# Nanobody substitutions against an RIIa domain-containing protein

A tyrosine on a strand sits at the centre of this site, with valines, lysines and a glutamine nearby. The target is an RIIa domain-containing protein from Spiralia, and the binder is a nanobody. All structures and binding effects here are computed, not measured.

Target sequence: MIDEPYYCSQQIKIPPDLPDVLKQFTKAAIRTQPQDVLAWSAAYFSAMANGEIPPVKDRLEMPSASLKTDTGLTKGLLKVLNRQLGPKKVVPISMIENKWLDLTMPKELFDDLVRIGNFTGYVQWSEFLALAASSIASDITGAMRNICEIVTHDAEGGASKIPFILFKNLYKYLANIDGDISTEDMNAVEEYLQQYSKKQDGYIMPRNFENELCPNLAGSRKK

Starting nanobody: QVQLVESGGGVVQPGRSLRLSCAASGFLSDIIIVGWYRQAPGKQRELVAGIDLEEDSTNYADSVKGRFTISRDNSKNTMYLQMNSLKPEDTAVYYCAAHQLQLSNKLYKYWGQGTQVTVSS

Structure prediction before any mutation:
């Protein structure tokens, strides 16, 4: 007796791309570690269906024990947002919020960043990014390193170089929010880093401003 | 530099309509976003409606969706806000705005003087 299952392939058709779709989804979920898997899954598949950049990290990030308050924000999450929003340059704050919530990140932190940066209406993405990067750093030097690592086109572990024009804009932005860094101190940093920019085709990297000879990004009073 | 002049504000009864106009002049190259903001007494300025000129897309505050329509006439460098079914909570000073992204990637925001819209209850 051929005991072929009543159930045959003609009764169930598996779309040819389904196994690969599910495999990629599972890898994305593992890398991203979303706090709300269902809400994140809806955002993931919506982005895929619309041909948009999905809310997926490039790699799994290890949890970090730190003396600073752990908000759950990481450089990896900011890299996802930068990949999604960076090409647009200027976006409505609601679009940033939507992408933030697609990653299931805490709304309280988003609201704090909006309040501190006084973001309303259309927002320059790089300024929001800079403020968010500063929230996971202990000082402005660390904030600028985070920005370089998030924005750079270099491979992970590389030089993390960014355009000097972008560095200047975001350093001044953060320094003005800080309020304790004088224009003279900001200009000293720019003048020092100009020499590296000229040698590096208009680029700056963290080793240039973390150098002991560079004027302290936090200003002379905080040496 | 960009100069913006609003017009069309006034006092209206609830349920009625107003049309705001914004004329732009000056150095208008590299404007990438135009829009309308409003500020009620004691509140922060908020986006009402905007047009992203590079993506040709519009954005509306949830509180005005379906009631307000933003548009523009490129030949006249003029932007409009059609406000229908006005409510007392729409009472505010309305500002025309333009956002210019220069080659340095520095965003400049320009504002008009504001025009008062009052919806009497």
């Amino acid at each position: 007796m051929i005991d072929e299952p009543y159930y045959c392939s003609q009764q169930i058709k598996i779309p040819p791309d389904l196994p690969d779709v599910l495999k990629q989804f599972t890898k994305a979920a593992i890398r991203t570690q979303p706090q709300d898997v269902l809400a994140w899954s809806a955002a993931y598949f919506s982005a895929m269906a619309n041909g948009e950049i999905p809310p997926v990290k490039d790699r799994l990030e290890m949890p970090s024990a730190s003396l600073k308050t752990d908000t759950g924000l990481t450089k990896g999450l900011l890299k996802v947002l930068n990949r999604q929003l960076g090409p647009k340059k200027v976006v409505p704050i609601s679009m940033i919020e939507n992408k933030w919530l697609d990653l299931t990140m805490p709304k309280e932190l988003f609201d704090d960043l909006v309040r501190i940066g006084n973001f309303t209406g259309y927002v320059q993405w790089s300024e929001f990014l800079a403020l968010a990067a500063s929230s996971i750093a202990s000082d402005i030097t660390g904030a600028m390193r985070n920005i370089c690592e998030i924005v750079t086109h270099d491979a992970e572990g590389g030089a993390s170089k960014i355009p000097f024009i972008l560095f200047k804009n975001l350093y001044k932005y953060l320094a003005n929010i800080d309020g304790d860094i004088s224009t003279e101190d900001m200009n000293a940093v720019e003048e020092y880093l100009q020499q590296y920019s000229k040698k590096q085709d208009g680029y700056i990297m963290p080793r240039n401003f973390e150098n002991e000879l560079c004027p302290n990004l936090a200003g002379s009073r905080k040496k | 530099q960009v100069q913006l002049v609003e017009s069309g504000g006034g006092v209206v009864q609830p349920g009625r309509s107003l049309r705001l106009s914004c004329a732009a002049s000056g150095f208008l190259s590299d404007i990438i976003i135009v829009g309308w903001y409003r500020q009620a007494p004691g509140k922060q300025r908020e986006l009402v409606a905007g047009i992203d000129l590079e993506e040709d897309s519009t954005n509306y505050a949830d509180s005005v969706k379906g009631r307000f329509t933003i548009s523009r006439d490129n030949s006249k460098n003029t932007m409009y806000l059609q406000m229908n079914s006005l409510k007392p909570e729409d009472t505010a000073v309305y500002y025309c705005a333009a956002h210019q992204l220069q080659l340095s990637n520095k965003l400049y925001k320009y504002w008009g003087q504001g025009t008062q819209v009052t919806v009497s209850s």

Numbering runs sequentially along each chain, not by an antibody scheme. That central tyrosine is target Tyr122, surrounded by binder Ile33, Leu47 and His99, while binder Tyr37 and Lys109 hydrogen-bond to its backbone.

## Mutant 1

Binder isoleucine 33 goes to leucine in CDR1, and glycine 50 to arginine in CDR2. Ile33 rests against target Val90 and Tyr122, while Gly50 just grazes Tyr122.

Predicted affinity after these substitutions is greatly reduced. The mutant has no reliable modelled pose, and this pair alone cannot show which change is responsible.

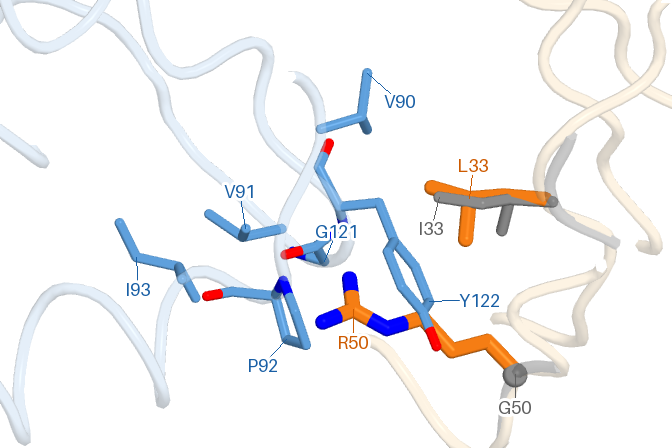
Glycine 50 to arginine and isoleucine 33 to leucine, overlaid on the earlier pose, with old side chains gray, new ones orange and target residues, including Val90 and Tyr122, blue. Each close-up shows one of several predicted models, with close polar atoms joined by dashes; a bond that most other predictions lack is treated as absent in the text.

## Mutant 2

Binder isoleucine 32, which touches target Val90 from CDR1, goes to valine, together with glycine 50 to arginine.

If you make these substitutions in the starting design, predicted binding goes down sharply. Again no trustworthy pose emerges, so suspicion falls on the shared arginine.

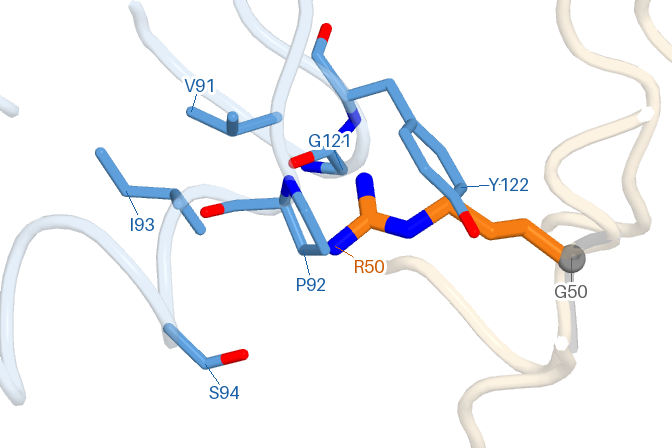
Glycine 50 to arginine, overlaid on the earlier pose near target Pro92, Ile93 and Tyr122.

## Mutant 3

Binder glycine 50 goes to arginine alone, beside target Tyr122.

For this mutant, predicted association is strongly disfavored relative to the start, and its placement is uncertain. The arginine is enough to do the damage, probably because a long, charged side chain cannot fit where glycine sits. The starting design stays.

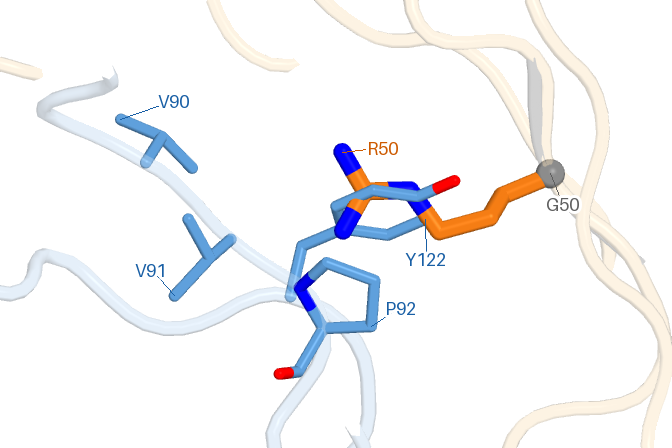
Glycine 50 to arginine, overlaid on the earlier pose near target Val90, Pro92 and Tyr122.

## Mutant 4

In the binder's CDR3, leucine 101 goes to phenylalanine and asparagine 105 to threonine. Leu101 leans on target Lys89, and Asn105 makes a backbone hydrogen bond to target Gln124.

Edited this way, the nanobody is predicted to bind more strongly. Phe101 keeps the Lys89 contact, while Thr105 meets target Ile165 and makes a backbone hydrogen bond to target Asn169. Binder Lys106 also gains a salt bridge to target Glu127. Threonine's methyl group may suit Ile165, and the ring may cover more of Lys89, but their contributions cannot be separated. Both carry forward in the best design so far.

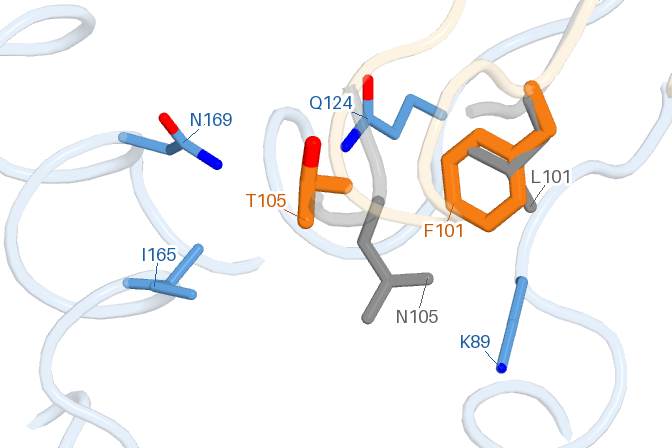
Asparagine 105 to threonine and leucine 101 to phenylalanine, with target Lys89, Gln124, Ile165 and Asn169.

## Mutant 5

Binder leucine 107 goes to asparagine in CDR3. The leucine lies against target Val90 and Gln124, with a backbone hydrogen bond to the latter.

This substitution is expected to weaken the complex considerably. Asn107 still touches and hydrogen-bonds to Gln124 but leaves Val90, and binder Thr105 and Lys106 lose their new contacts. A hydrophobic side chain here seems to steady the loop, so leucine stays.

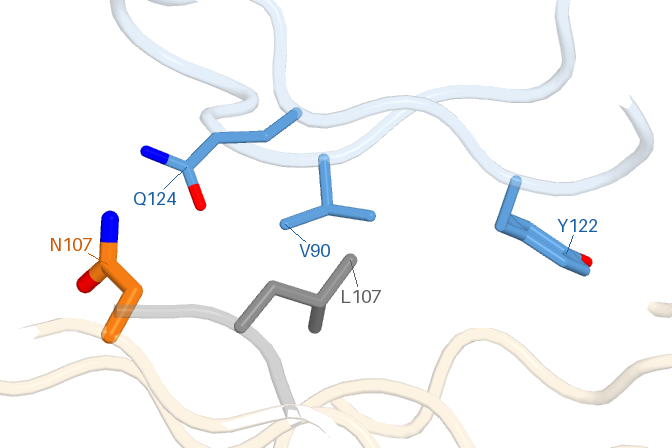
Leucine 107 to asparagine, with target Val90, Tyr122 and Gln124.

## Mutant 6

Binder isoleucine 33 goes to valine, and histidine 99 to threonine in CDR3. Both original residues press against target Tyr122, and Ile33 also reaches target Val90.

Computed affinity after this pair is much reduced, with no dependable pose to inspect. Shrinking both side chains plausibly leaves the tyrosine poorly enclosed, though either change could dominate. Neither is kept.

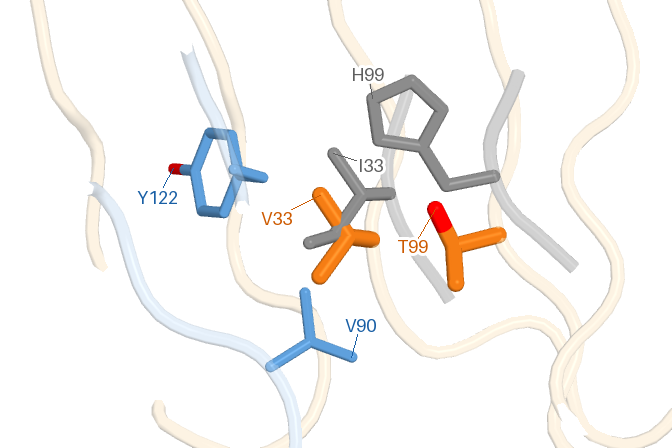
Isoleucine 33 to valine and histidine 99 to threonine, with target Val90 and Tyr122.

## Mutant 7

Binder phenylalanine 101, resting on target Lys89, goes to arginine.

If you make this substitution, modelled binding falls steeply. Arg101 only brushes Lys89 and Val90 on the target. Binder Ile32 loses Val90, and binder Thr105 loses target Ile165 and Asn169. A positive charge beside a lysine is the likely problem, and phenylalanine remains.

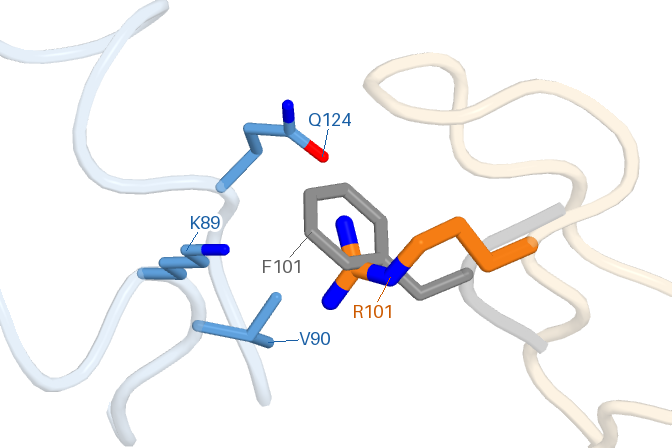
Phenylalanine 101 to arginine, with target Lys89, Val90 and Gln124.

## Mutant 8

Binder glutamate 55 goes to lysine in CDR2. The glutamate forms a salt bridge with target Lys88.

For the binder carrying this lysine, predicted association is heavily disfavored relative to the best design so far. Lys55 hardly reaches Lys88, and the bridge from binder Lys106 to target Glu127 also disappears. Reversing the charge probably turns attraction into repulsion, and the substitution is dropped.

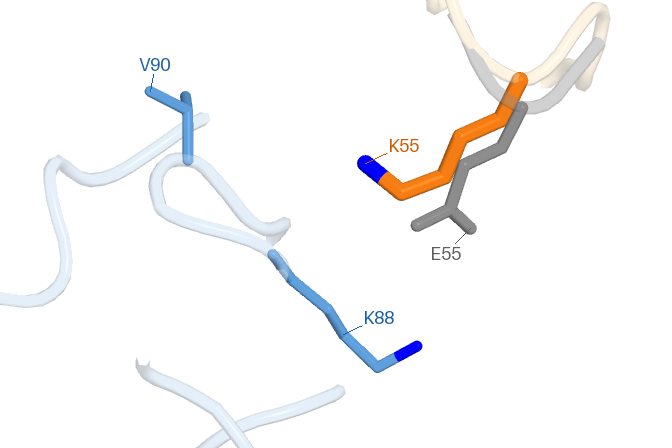
Glutamate 55 to lysine, with target Lys88 and Val90.

## Mutant 9

Binder glutamate 55, the partner of target Lys88, now goes to tryptophan.

With this change, the nanobody is predicted to bind far less strongly. Trp55 lies against Lys88 but cannot pair with its charge. Binder Arg45 loses a backbone hydrogen bond to target Thr120, and binder Thr105 leaves target Ile165. Bulk apparently cannot replace negative charge here, so glutamate stays.

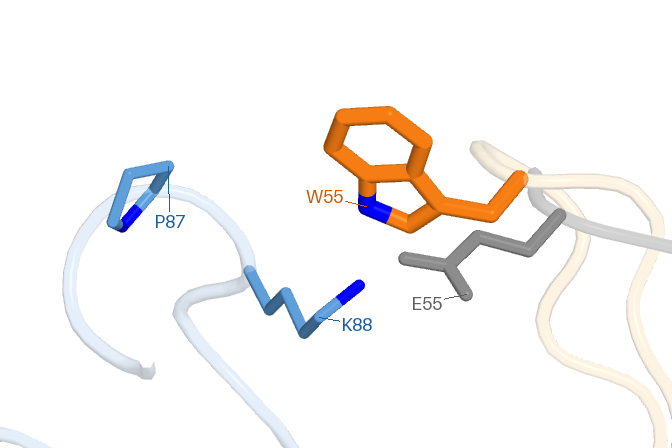
Glutamate 55 to tryptophan, with target Pro87 and Lys88.

## Mutant 10

In CDR3, binder leucine 107 goes to phenylalanine and lysine 109 to asparagine. Leu107 contacts target Val90 and Gln124, while Lys109 hydrogen-bonds to the backbone of target Thr120 and Tyr122.

The pair is expected to weaken the complex greatly. Phe107 keeps the packing but lacks the backbone bond to Gln124, Asn109 makes no lasting contact, and binder Lys106 loses its salt bridge. Asparagine may be too short, or the ring may displace the loop. Neither carries forward.

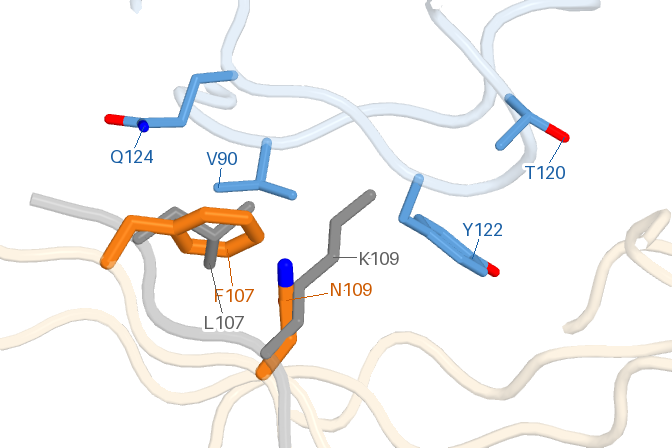
Leucine 107 to phenylalanine and lysine 109 to asparagine, with target Val90, Thr120, Tyr122 and Gln124.

## Mutant 11

Binder serine 57, a CDR2 residue without a consistent target contact, goes to aspartate.

Predicted affinity after this substitution is improved, making this the best design so far. Asp57 has no stable partner either. Binder Leu107 gains contact with target Val123, while binder Glu55 loses its bridge to target Lys88. These contacts do not clearly explain the gain, although extra negative charge near the target's lysines may help.

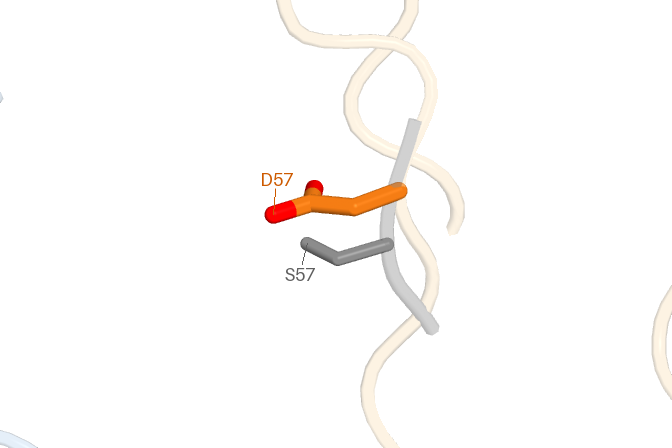
Serine 57 to aspartate, with no target residue near enough to draw.

## Mutant 12

Binder asparagine 59 goes to leucine in CDR2, and threonine 105 to glutamine. Asn59 touches target Pro92, while Thr105 touches target Ile165 and makes a backbone hydrogen bond to target Gln124.

If you make both substitutions, predicted binding stays about the same. Leu59 still meets Pro92, and Gln105 keeps the backbone bond but loses Ile165. Binder Ser104 gains a backbone bond to target Asn169, which may offset that loss. The pair is not retained.

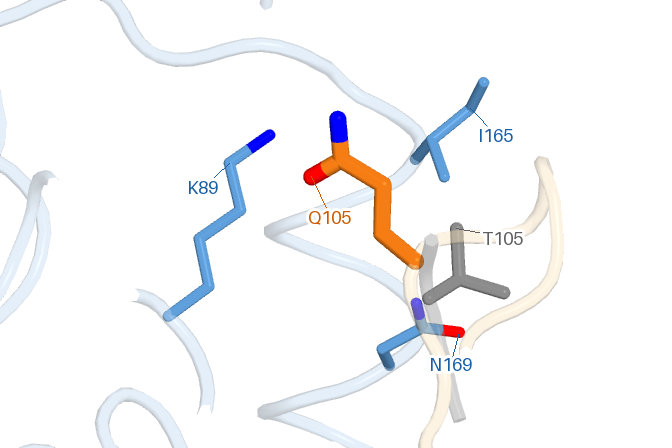
Threonine 105 to glutamine, with target Lys89, Ile165 and Asn169.

## Mutant 13

Binder aspartate 52 goes to tyrosine in CDR2. The aspartate has no persistent contact with the target.

For this mutant, predicted association is favored over the best design so far. Tyr52 nestles against target Lys88 and Tyr122 and hydrogen-bonds to the backbone of target Val90. Binder Asp57 now forms a salt bridge with Lys88. The ring likely fills unused space while its hydroxyl offers a polar anchor. Tyr52 carries forward.

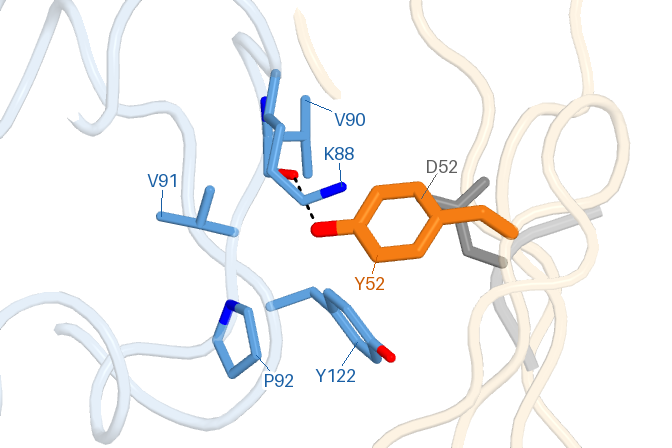
Aspartate 52 to tyrosine, with target Lys88, Val90 and Tyr122.

## Mutant 14

Binder isoleucine 33 goes to leucine, and phenylalanine 101 back to leucine. Ile33 contacts target Val90 and Tyr122, and Phe101 now spans target Lys89, Val90 and Gln124.

So edited, the nanobody is predicted to bind less strongly. Leu33 keeps the same partners, while Leu101 loses Gln124, which binder Leu107 now packs against. The smaller side chain at 101 or the altered branching at 33 could be responsible. Neither is kept.

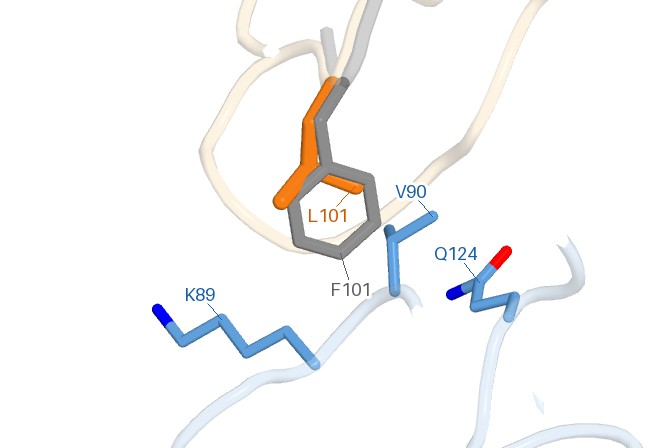
Phenylalanine 101 to leucine, with target Lys89, Val90 and Gln124.

## What this target wants from a binder

The best design overall is mutant 13, predicted to bind far better than the start. It combines aspartate 52 to tyrosine, serine 57 to aspartate, leucine 101 to phenylalanine and asparagine 105 to threonine.

Final sequence: QVQLVESGGGVVQPGRSLRLSCAASGFLSDIIIVGWYRQAPGKQRELVAGIYLEEDDTNYADSVKGRFTISRDNSKNTMYLQMNSLKPEDTAVYYCAAHQFQLSTKLYKYWGQGTQVTVSS

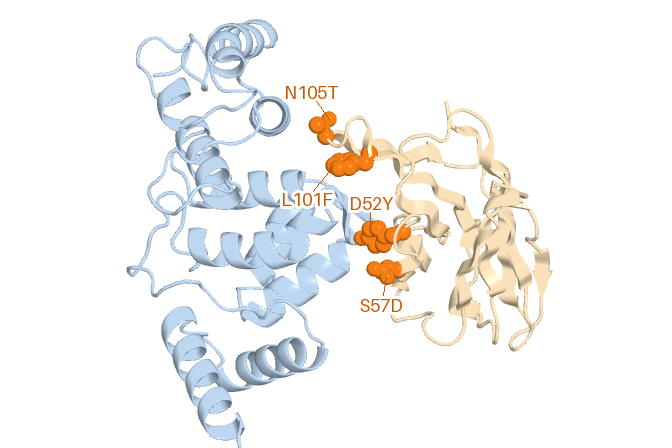
The final complex, with the target pale blue, the binder pale orange and side chains that differ from the start as orange spheres.

The predictions favor close packing around target Val90 and Tyr122, supplied by binder Ile32, Ile33, Leu47, Tyr52, His99, Phe101 and Leu107. Binder Tyr37, Tyr52 and Lys109 add hydrogen bonds to the target's backbone. Acidic side chains are favored at binder positions 55 and 57, near target Lys88. Binder Thr105 reaches target Ile165 and Asn169, and binder Lys106 pairs with target Glu127, though positions 59 and 105 appear to allow some variation.

The predictions argue against arginine in place of binder Gly50, positive charge at 55 or 101, tryptophan at 55 and asparagine at 107. They also disfavor shrinking 33 and 99 together, pairing Phe107 with Asn109, and placing leucine at both 33 and 101.